The binder covers a face of the target made mostly of β-strands and the loops between them, where charged side chains lie beside aromatic and aliphatic ones. The target is the H/ACA RNA-protein complex protein Gar1 from Thermoprotei, and the binder is an 88-residue minibinder. Every structure and binding outcome here comes from computation, not experiment.

Target sequence: MRRLGKVIRAKGRKIIVKATFAPRINQIVYGYDLNPIGRIADVFGPVNSPYVSVLLNVNVNGTKYLGRYLFIKPGFRHRR

Starting design: SYKEVLKIFLRKVAERFGEEAAEELLKALKNDKKDRKVIERVFEKASKGEELSDNDFRAAYEVLRKVLGDNGEEIFEFMLFFFDLLNQ

Co-folded model of the target and the binder:
Amino acid sequence: MRRLGKVIRAKGRKIIVKATFAPRINQIVYGYDLNPIGRIADVFGPVNSPYVSVLLNVNVNGTKYLGRYLFIKPGFRHRR
Amino acid sequence: SYKEVLKIFLRKVAERFGEEAAEELLKALKNDKKDRKVIERVFEKASKGEELSDNDFRAAYEVLRKVLGDNGEEIFEFMLFFFDLLNQ
Repeated sequence: MRRLGKVIRAKGRKIIVKATFAPRINQIVYGYDLNPIGRIADVFGPVNSPYVSVLLNVNVNGTKYLGRYLFIKPGFRHRR
Repeated sequence: SYKEVLKIFLRKVAERFGEEAAEELLKALKNDKKDRKVIERVFEKASKGEELSDNDFRAAYEVLRKVLGDNGEEIFEFMLFFFDLLNQ
């Protein structure tokens, strides 16, 4: 798992992450517990430190992740 | 009202980031109706406890970044923190 960044806000079905790179829209986001919790909805702000909006899956309690790191699966950048 | 909330926010910005930052923000909102409407709508939603949309986050960030330069990022994050305090 690649570390995306830290949750700076959680309200309703939306989480804002301060990330260290720009993920792709609709990538699955995983919590610190490695459970899938939602998908990337938007990416904005500085190129090297973007804000990332995550739309949570139904029945996920976003406040559980406040101040915690979220993760995505690493990209396939191997030569193939 | 959202006007009262915005006044409190501007005072907090002056206290934490300096009077110049608050004055530049206030001045820019007086000079640009489009930017002012973005900020007013975001503060209205926050004062009512409404959830912000992805467009609200993006648009508010763009306004603060444009007006305040490098301070815009820090003040955007401070604004989000401030909004969460309003609804406790």

Each round makes replacements in the parent sequence, the best design so far, and is compared with it.

## Round 1: position 61

Binder Y61, in helix 4, rests against target F44, G45, P46 and Y51. What does Y61W do?

Result: The replacement is predicted to stabilize the complex and enters the parent sequence. Tryptophan meets the same residues, and its broader ring probably covers them more fully.

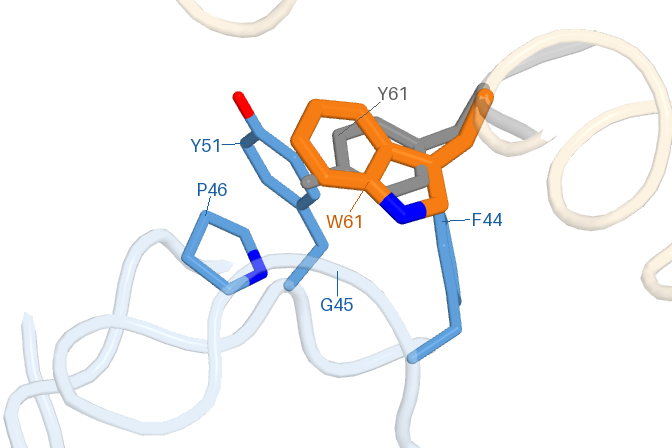
Y61W with target F44, G45, P46 and Y51, showing the old side chain in gray, the new in orange and target residues in blue. The close-ups each come from a single predicted structure, whose polar contacts are dashed; a bond that most other predictions lack is treated as absent in the text.

## Round 2: position 51

Binder E51, in a loop, only grazes target K11, G12 and R13. How does E51K fare?

Result: It is predicted to destabilize the complex greatly and is dropped. Lysine makes no lasting contact, perhaps because this positively charged target loop repels it.

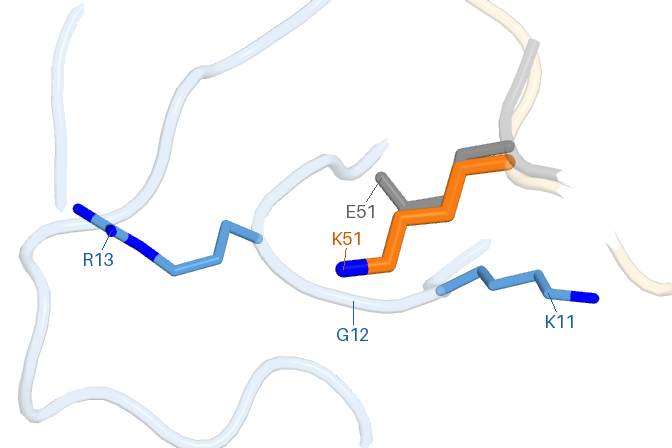
E51K with target K11, G12 and R13.

## Round 3: position 80

Binder L80, in helix 5, leans on target R9. What follows from L80D?

Result: Strong destabilization is predicted, so leucine stays. The binder cannot be placed reliably on the target. Although aspartate could pair with arginine, the position may need nonpolar contact instead.

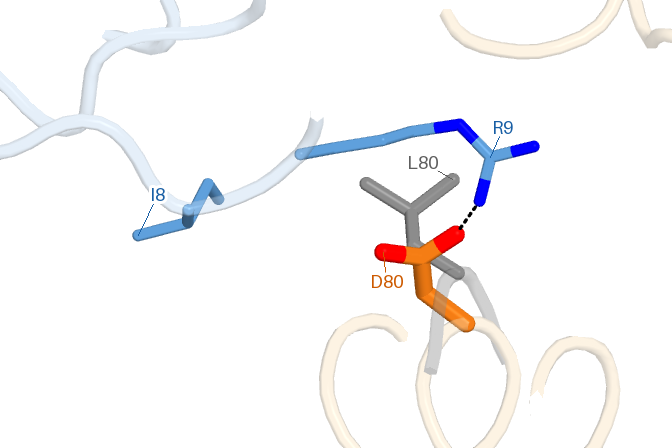
L80D with target I8 and R9.

## Round 4: positions 51 and 77

Binder E51 skims the target's K11 loop, while binder E77 forms a salt bridge with target K18 and a hydrogen bond with target Y51. What if E51K and E77R come together?

Result: The pair is predicted to destabilize the complex severely and is discarded. Lysine again finds no stable partner, and arginine merely brushes target K18 and Y51. Losing the salt bridge plausibly hurts, but E51K alone already carries a large penalty.

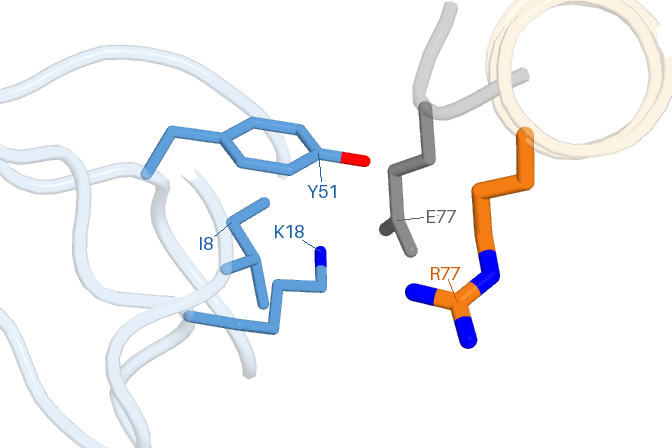
E77R with target I8, K18 and Y51.

## Round 5: position 80

Binder L80 lies against target R9. How does its isomer compare in L80I?

Result: Isoleucine is predicted to destabilize the complex and is not kept. It still touches target R9, so the contacts offer no explanation, though its β-branched shape may suit the helix less well.

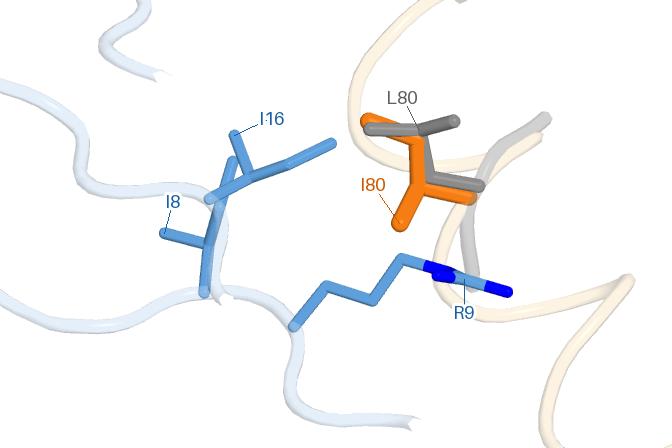
L80I with target I8, R9 and I16.

## Round 6: positions 51 and 61

Binder E51 lightly touches target K11, G12 and R13, and binder W61 covers target F44, G45, P46 and Y51. What do E51Q and W61E do together?

Result: The parent sequence stands, as the pair is predicted to destabilize the complex sharply. The binder shifts, glutamine no longer reaches target R13, and glutamate misses target P46. A charge on this largely nonpolar patch is a likely cost, but neither replacement is tested alone.

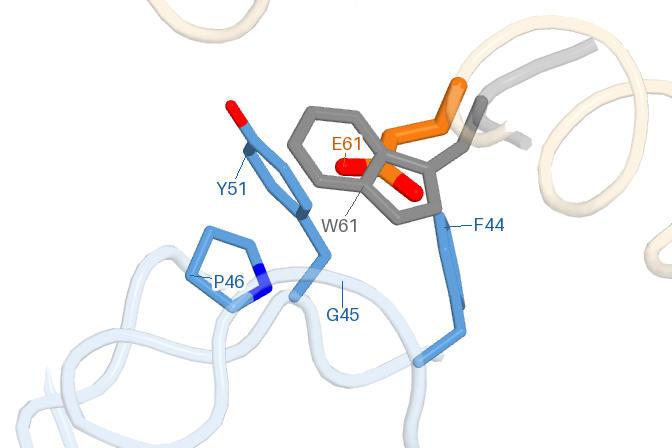
W61E with target F44, G45, P46 and Y51.

## Round 7: position 58

Binder R58, in helix 4, makes a salt bridge with target D42 and lies along target F44. What is the effect of R58T?

Result: Destabilization is predicted, and arginine remains. Threonine hydrogen-bonds to target D42 but loses both the charge pairing and the F44 contact, suggesting that length and charge matter here.

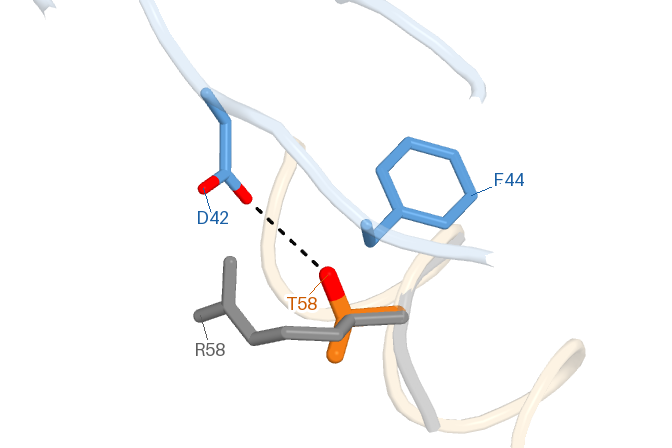
R58T with target D42 and F44.

## Round 8: position 76

Binder F76, in helix 5, contacts the rings of target F44 and Y51. What happens with F76M?

Result: Methionine is predicted to destabilize the complex substantially and is set aside. It touches target Y51 but not F44, so a flexible chain seems a poor substitute for a flat ring.

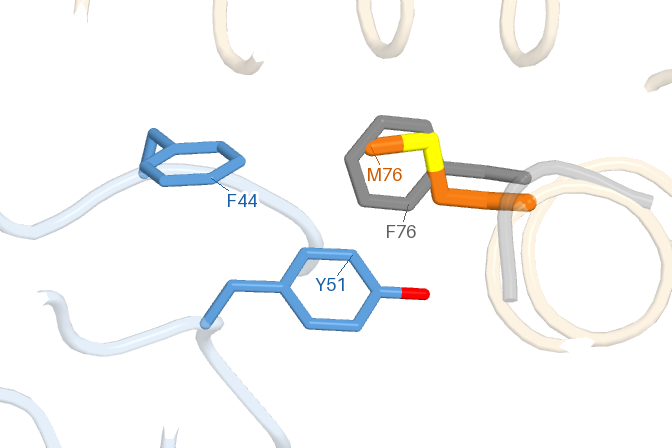
F76M with target F44 and Y51.

## Round 9: position 57

Binder F57, in helix 4, nestles against target R9, I16 and F44. What does F57Y change?

Result: Tyrosine is predicted to stabilize the complex and joins the parent sequence. It keeps those contacts and adds a hydrogen bond to target R9, a likely source of the gain. Binder E51 also settles against target K11 and G12, and binder L80 reaches target I8.

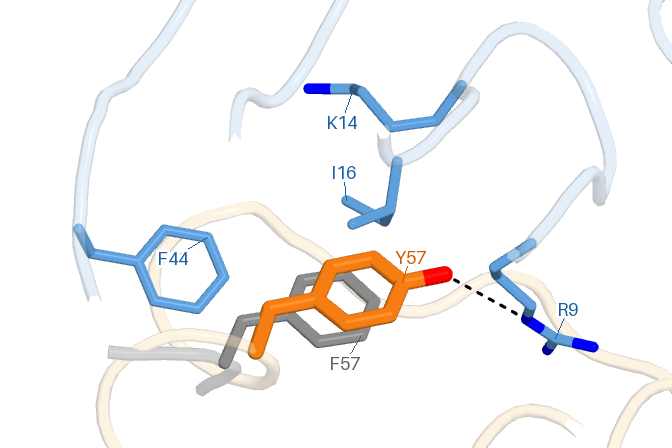
F57Y with target R9, K14, I16 and F44.

## Round 10: position 77

Binder E77 touches target K18 and Y51, forming a salt bridge with the first and a hydrogen bond with the second. How does E77D compare?

Result: The shorter acid is predicted to destabilize the complex, so glutamate stays. Both bonds survive, but the close packing with target K18 goes, which may account for the difference.

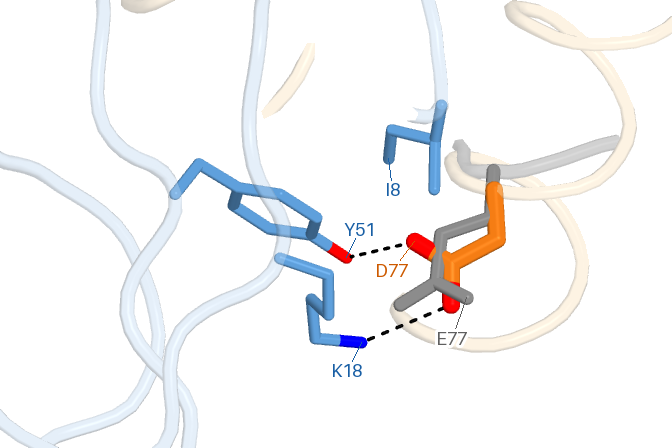
E77D with target I8, K18 and Y51.

## Round 11: position 80

Binder L80 now sits against target I8 and R9. What does L80W bring?

Result: A large destabilization is predicted, and the replacement is dropped. Tryptophan touches only target R9, while binder D84 loses its packing with R9 and binder N87 its hydrogen bond to target K11. The ring may be too bulky for this site.

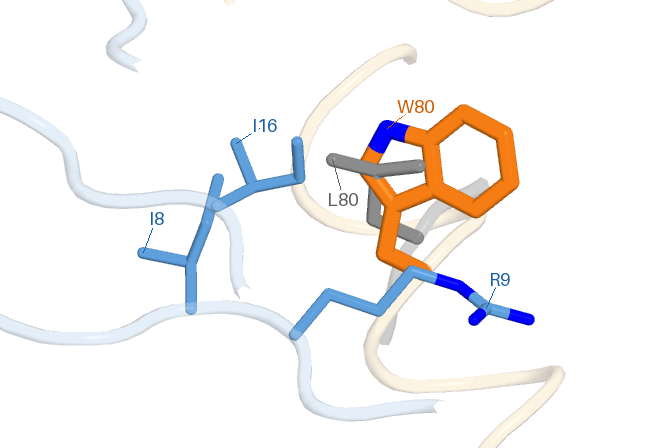
L80W with target I8, R9 and I16.

## Round 12: positions 54 and 84

Binder D54, in helix 4, pairs with target K14, hydrogen-bonds to target S53 and lies close to the like-charged target D42. Binder D84, in helix 5, pairs with target R9 and touches target L66. What do D54E and D84E do together?

Result: They are predicted to destabilize the complex greatly, and neither is kept. Both salt bridges persist, and binder E84 adds a hydrogen bond to the backbone of target A10. The contacts do not explain the loss or show which replacement causes it.

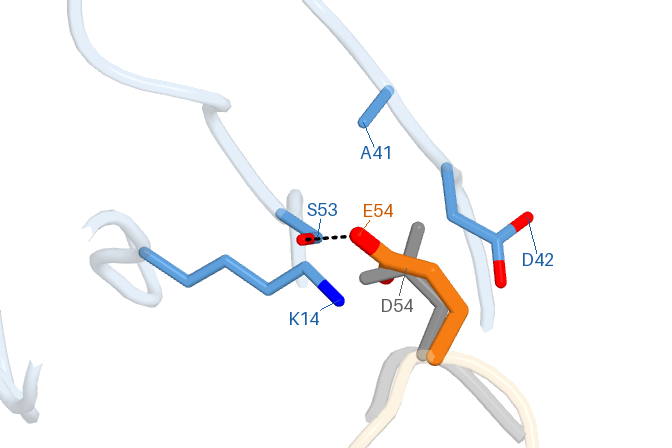
D54E with target K14, A41, D42 and S53.

## Round 13: position 61

Binder W61 spans target F44, G45, P46 and Y51. How does W61F fare?

Result: Tryptophan stays, since phenylalanine is predicted to destabilize the complex. It meets the same residues, although binder E73 loses contact with target P46. As with tyrosine, a single ring probably covers the patch less well.

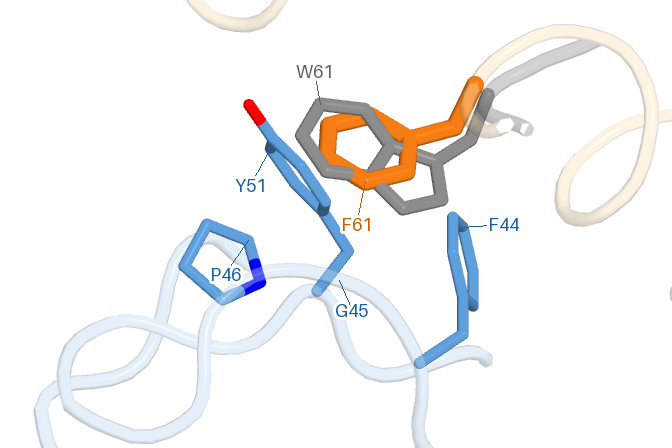
W61F with target F44, G45, P46 and Y51.

## Round 14: positions 54 and 73

Binder D54 contacts target K14, D42 and S53. Binder E73, in helix 5, pairs with target K18, touches target P46 and hydrogen-bonds to target S49 and, through backbone, Y51. What comes of D54N with E73S?

Result: Predicted stability is essentially unchanged, and the parent sequence is retained. Asparagine keeps the bond to target S53 but loses the salt bridge with K14, while serine keeps only the backbone bond to target Y51. Relief of repulsion from target D42 may offset these losses.

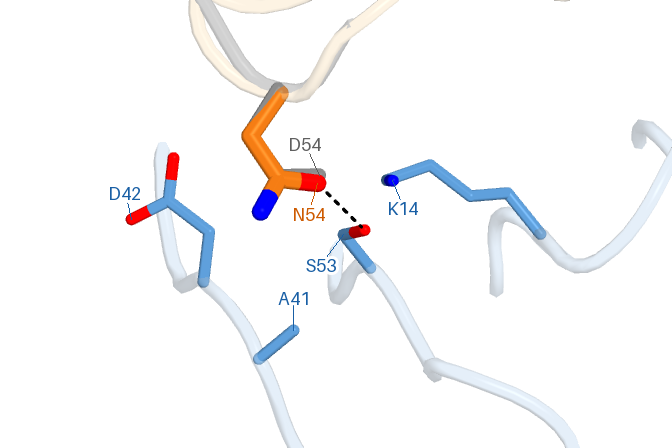
D54N with target K14, A41, D42 and S53.

## Round 15: positions 73 and 84

Binder E73 contacts target K18, P46, S49 and Y51, and binder D84 pairs with target R9 beside L66. What happens when E73S accompanies D84N?

Result: The pair is predicted to stabilize the complex, and both enter the parent sequence. Serine again keeps only its backbone bond. Asparagine trades the salt bridge for hydrogen bonds to target R9 and the backbone of I8, and binder L80 reaches target I16. The amide's ability to donate a hydrogen bond may help, but neither replacement can be credited alone.

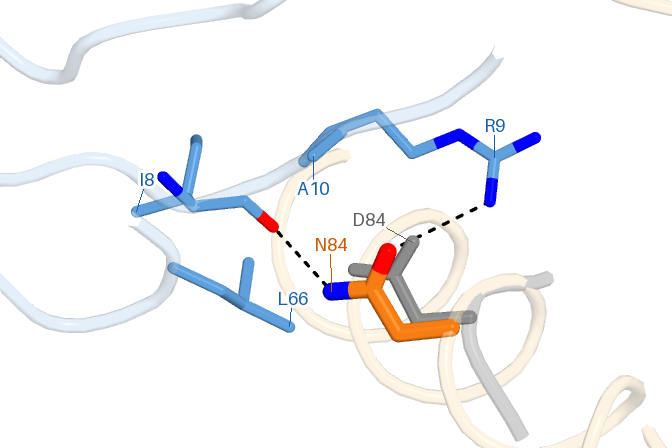
D84N with target I8, R9, A10 and L66.

## Round 16: positions 12 and 77

Binder K12, in helix 1, has no consistent target contact, while binder E77 bonds with target K18 and Y51. What do K12L and E77D do together?

Result: Predicted stability holds about level, and neither is adopted. Leucine also stays clear of the target. Aspartate keeps all of glutamate's contacts, this time including the packing with target K18, which may explain the contrast with round 10.

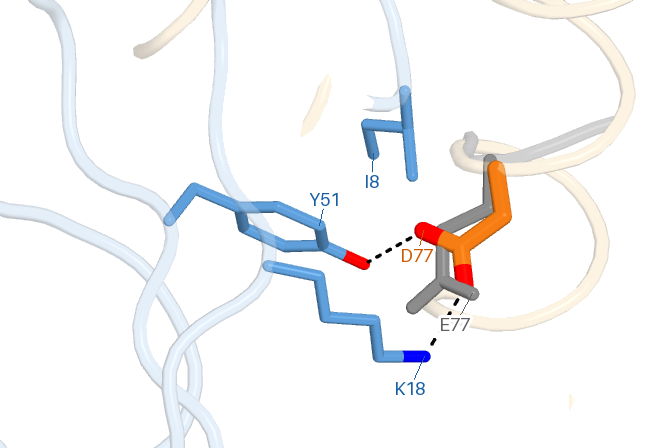
E77D with target I8, K18 and Y51.

## What this target wants

The best design comes from round 15. It carries F57Y, Y61W, E73S and D84N, which together are predicted to stabilize the complex greatly relative to the start, with a confidently modelled interface.

Final design: SYKEVLKIFLRKVAERFGEEAAEELLKALKNDKKDRKVIERVFEKASKGEELSDNDYRAAWEVLRKVLGDNGSEIFEFMLFFFNLLNQ

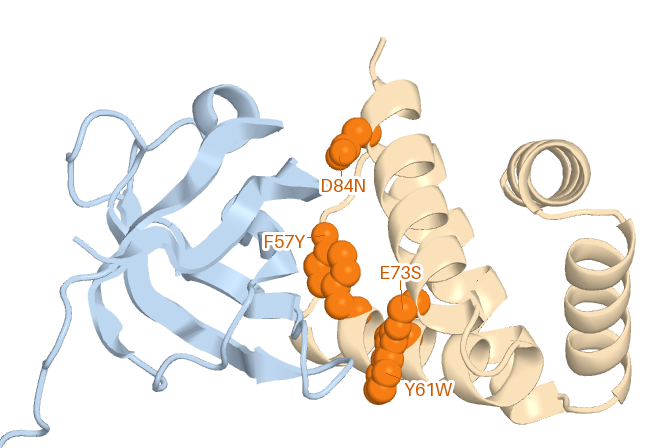
The final complex, with the target pale blue, the binder pale orange and side chains that differ from the start as orange spheres.

The predictions favor an aromatic core on binder helices 4 and 5, gathered around target F44: tryptophan at 61, phenylalanine at 76 and tyrosine at 57, which also hydrogen-bonds to target R9. At binder position 80, against target I8, R9 and I16, leucine does better than every alternative tried.

Around this core, they favor binder R58 opposite target D42, an acid at 77 (most reliably glutamate) opposite target K18, and binder E51 beside the target's basic loop. Binder D54 pairs with target K14, though its charge may be dispensable. Serine at 73 and asparagine at 84 are favored as a pair, so not every salt bridge needs preserving.

The predictions argue against lysine at binder position 51, threonine at 58, a smaller ring at 61, methionine at 76, charge or extra bulk at 80, and lengthening both acids at 54 and 84.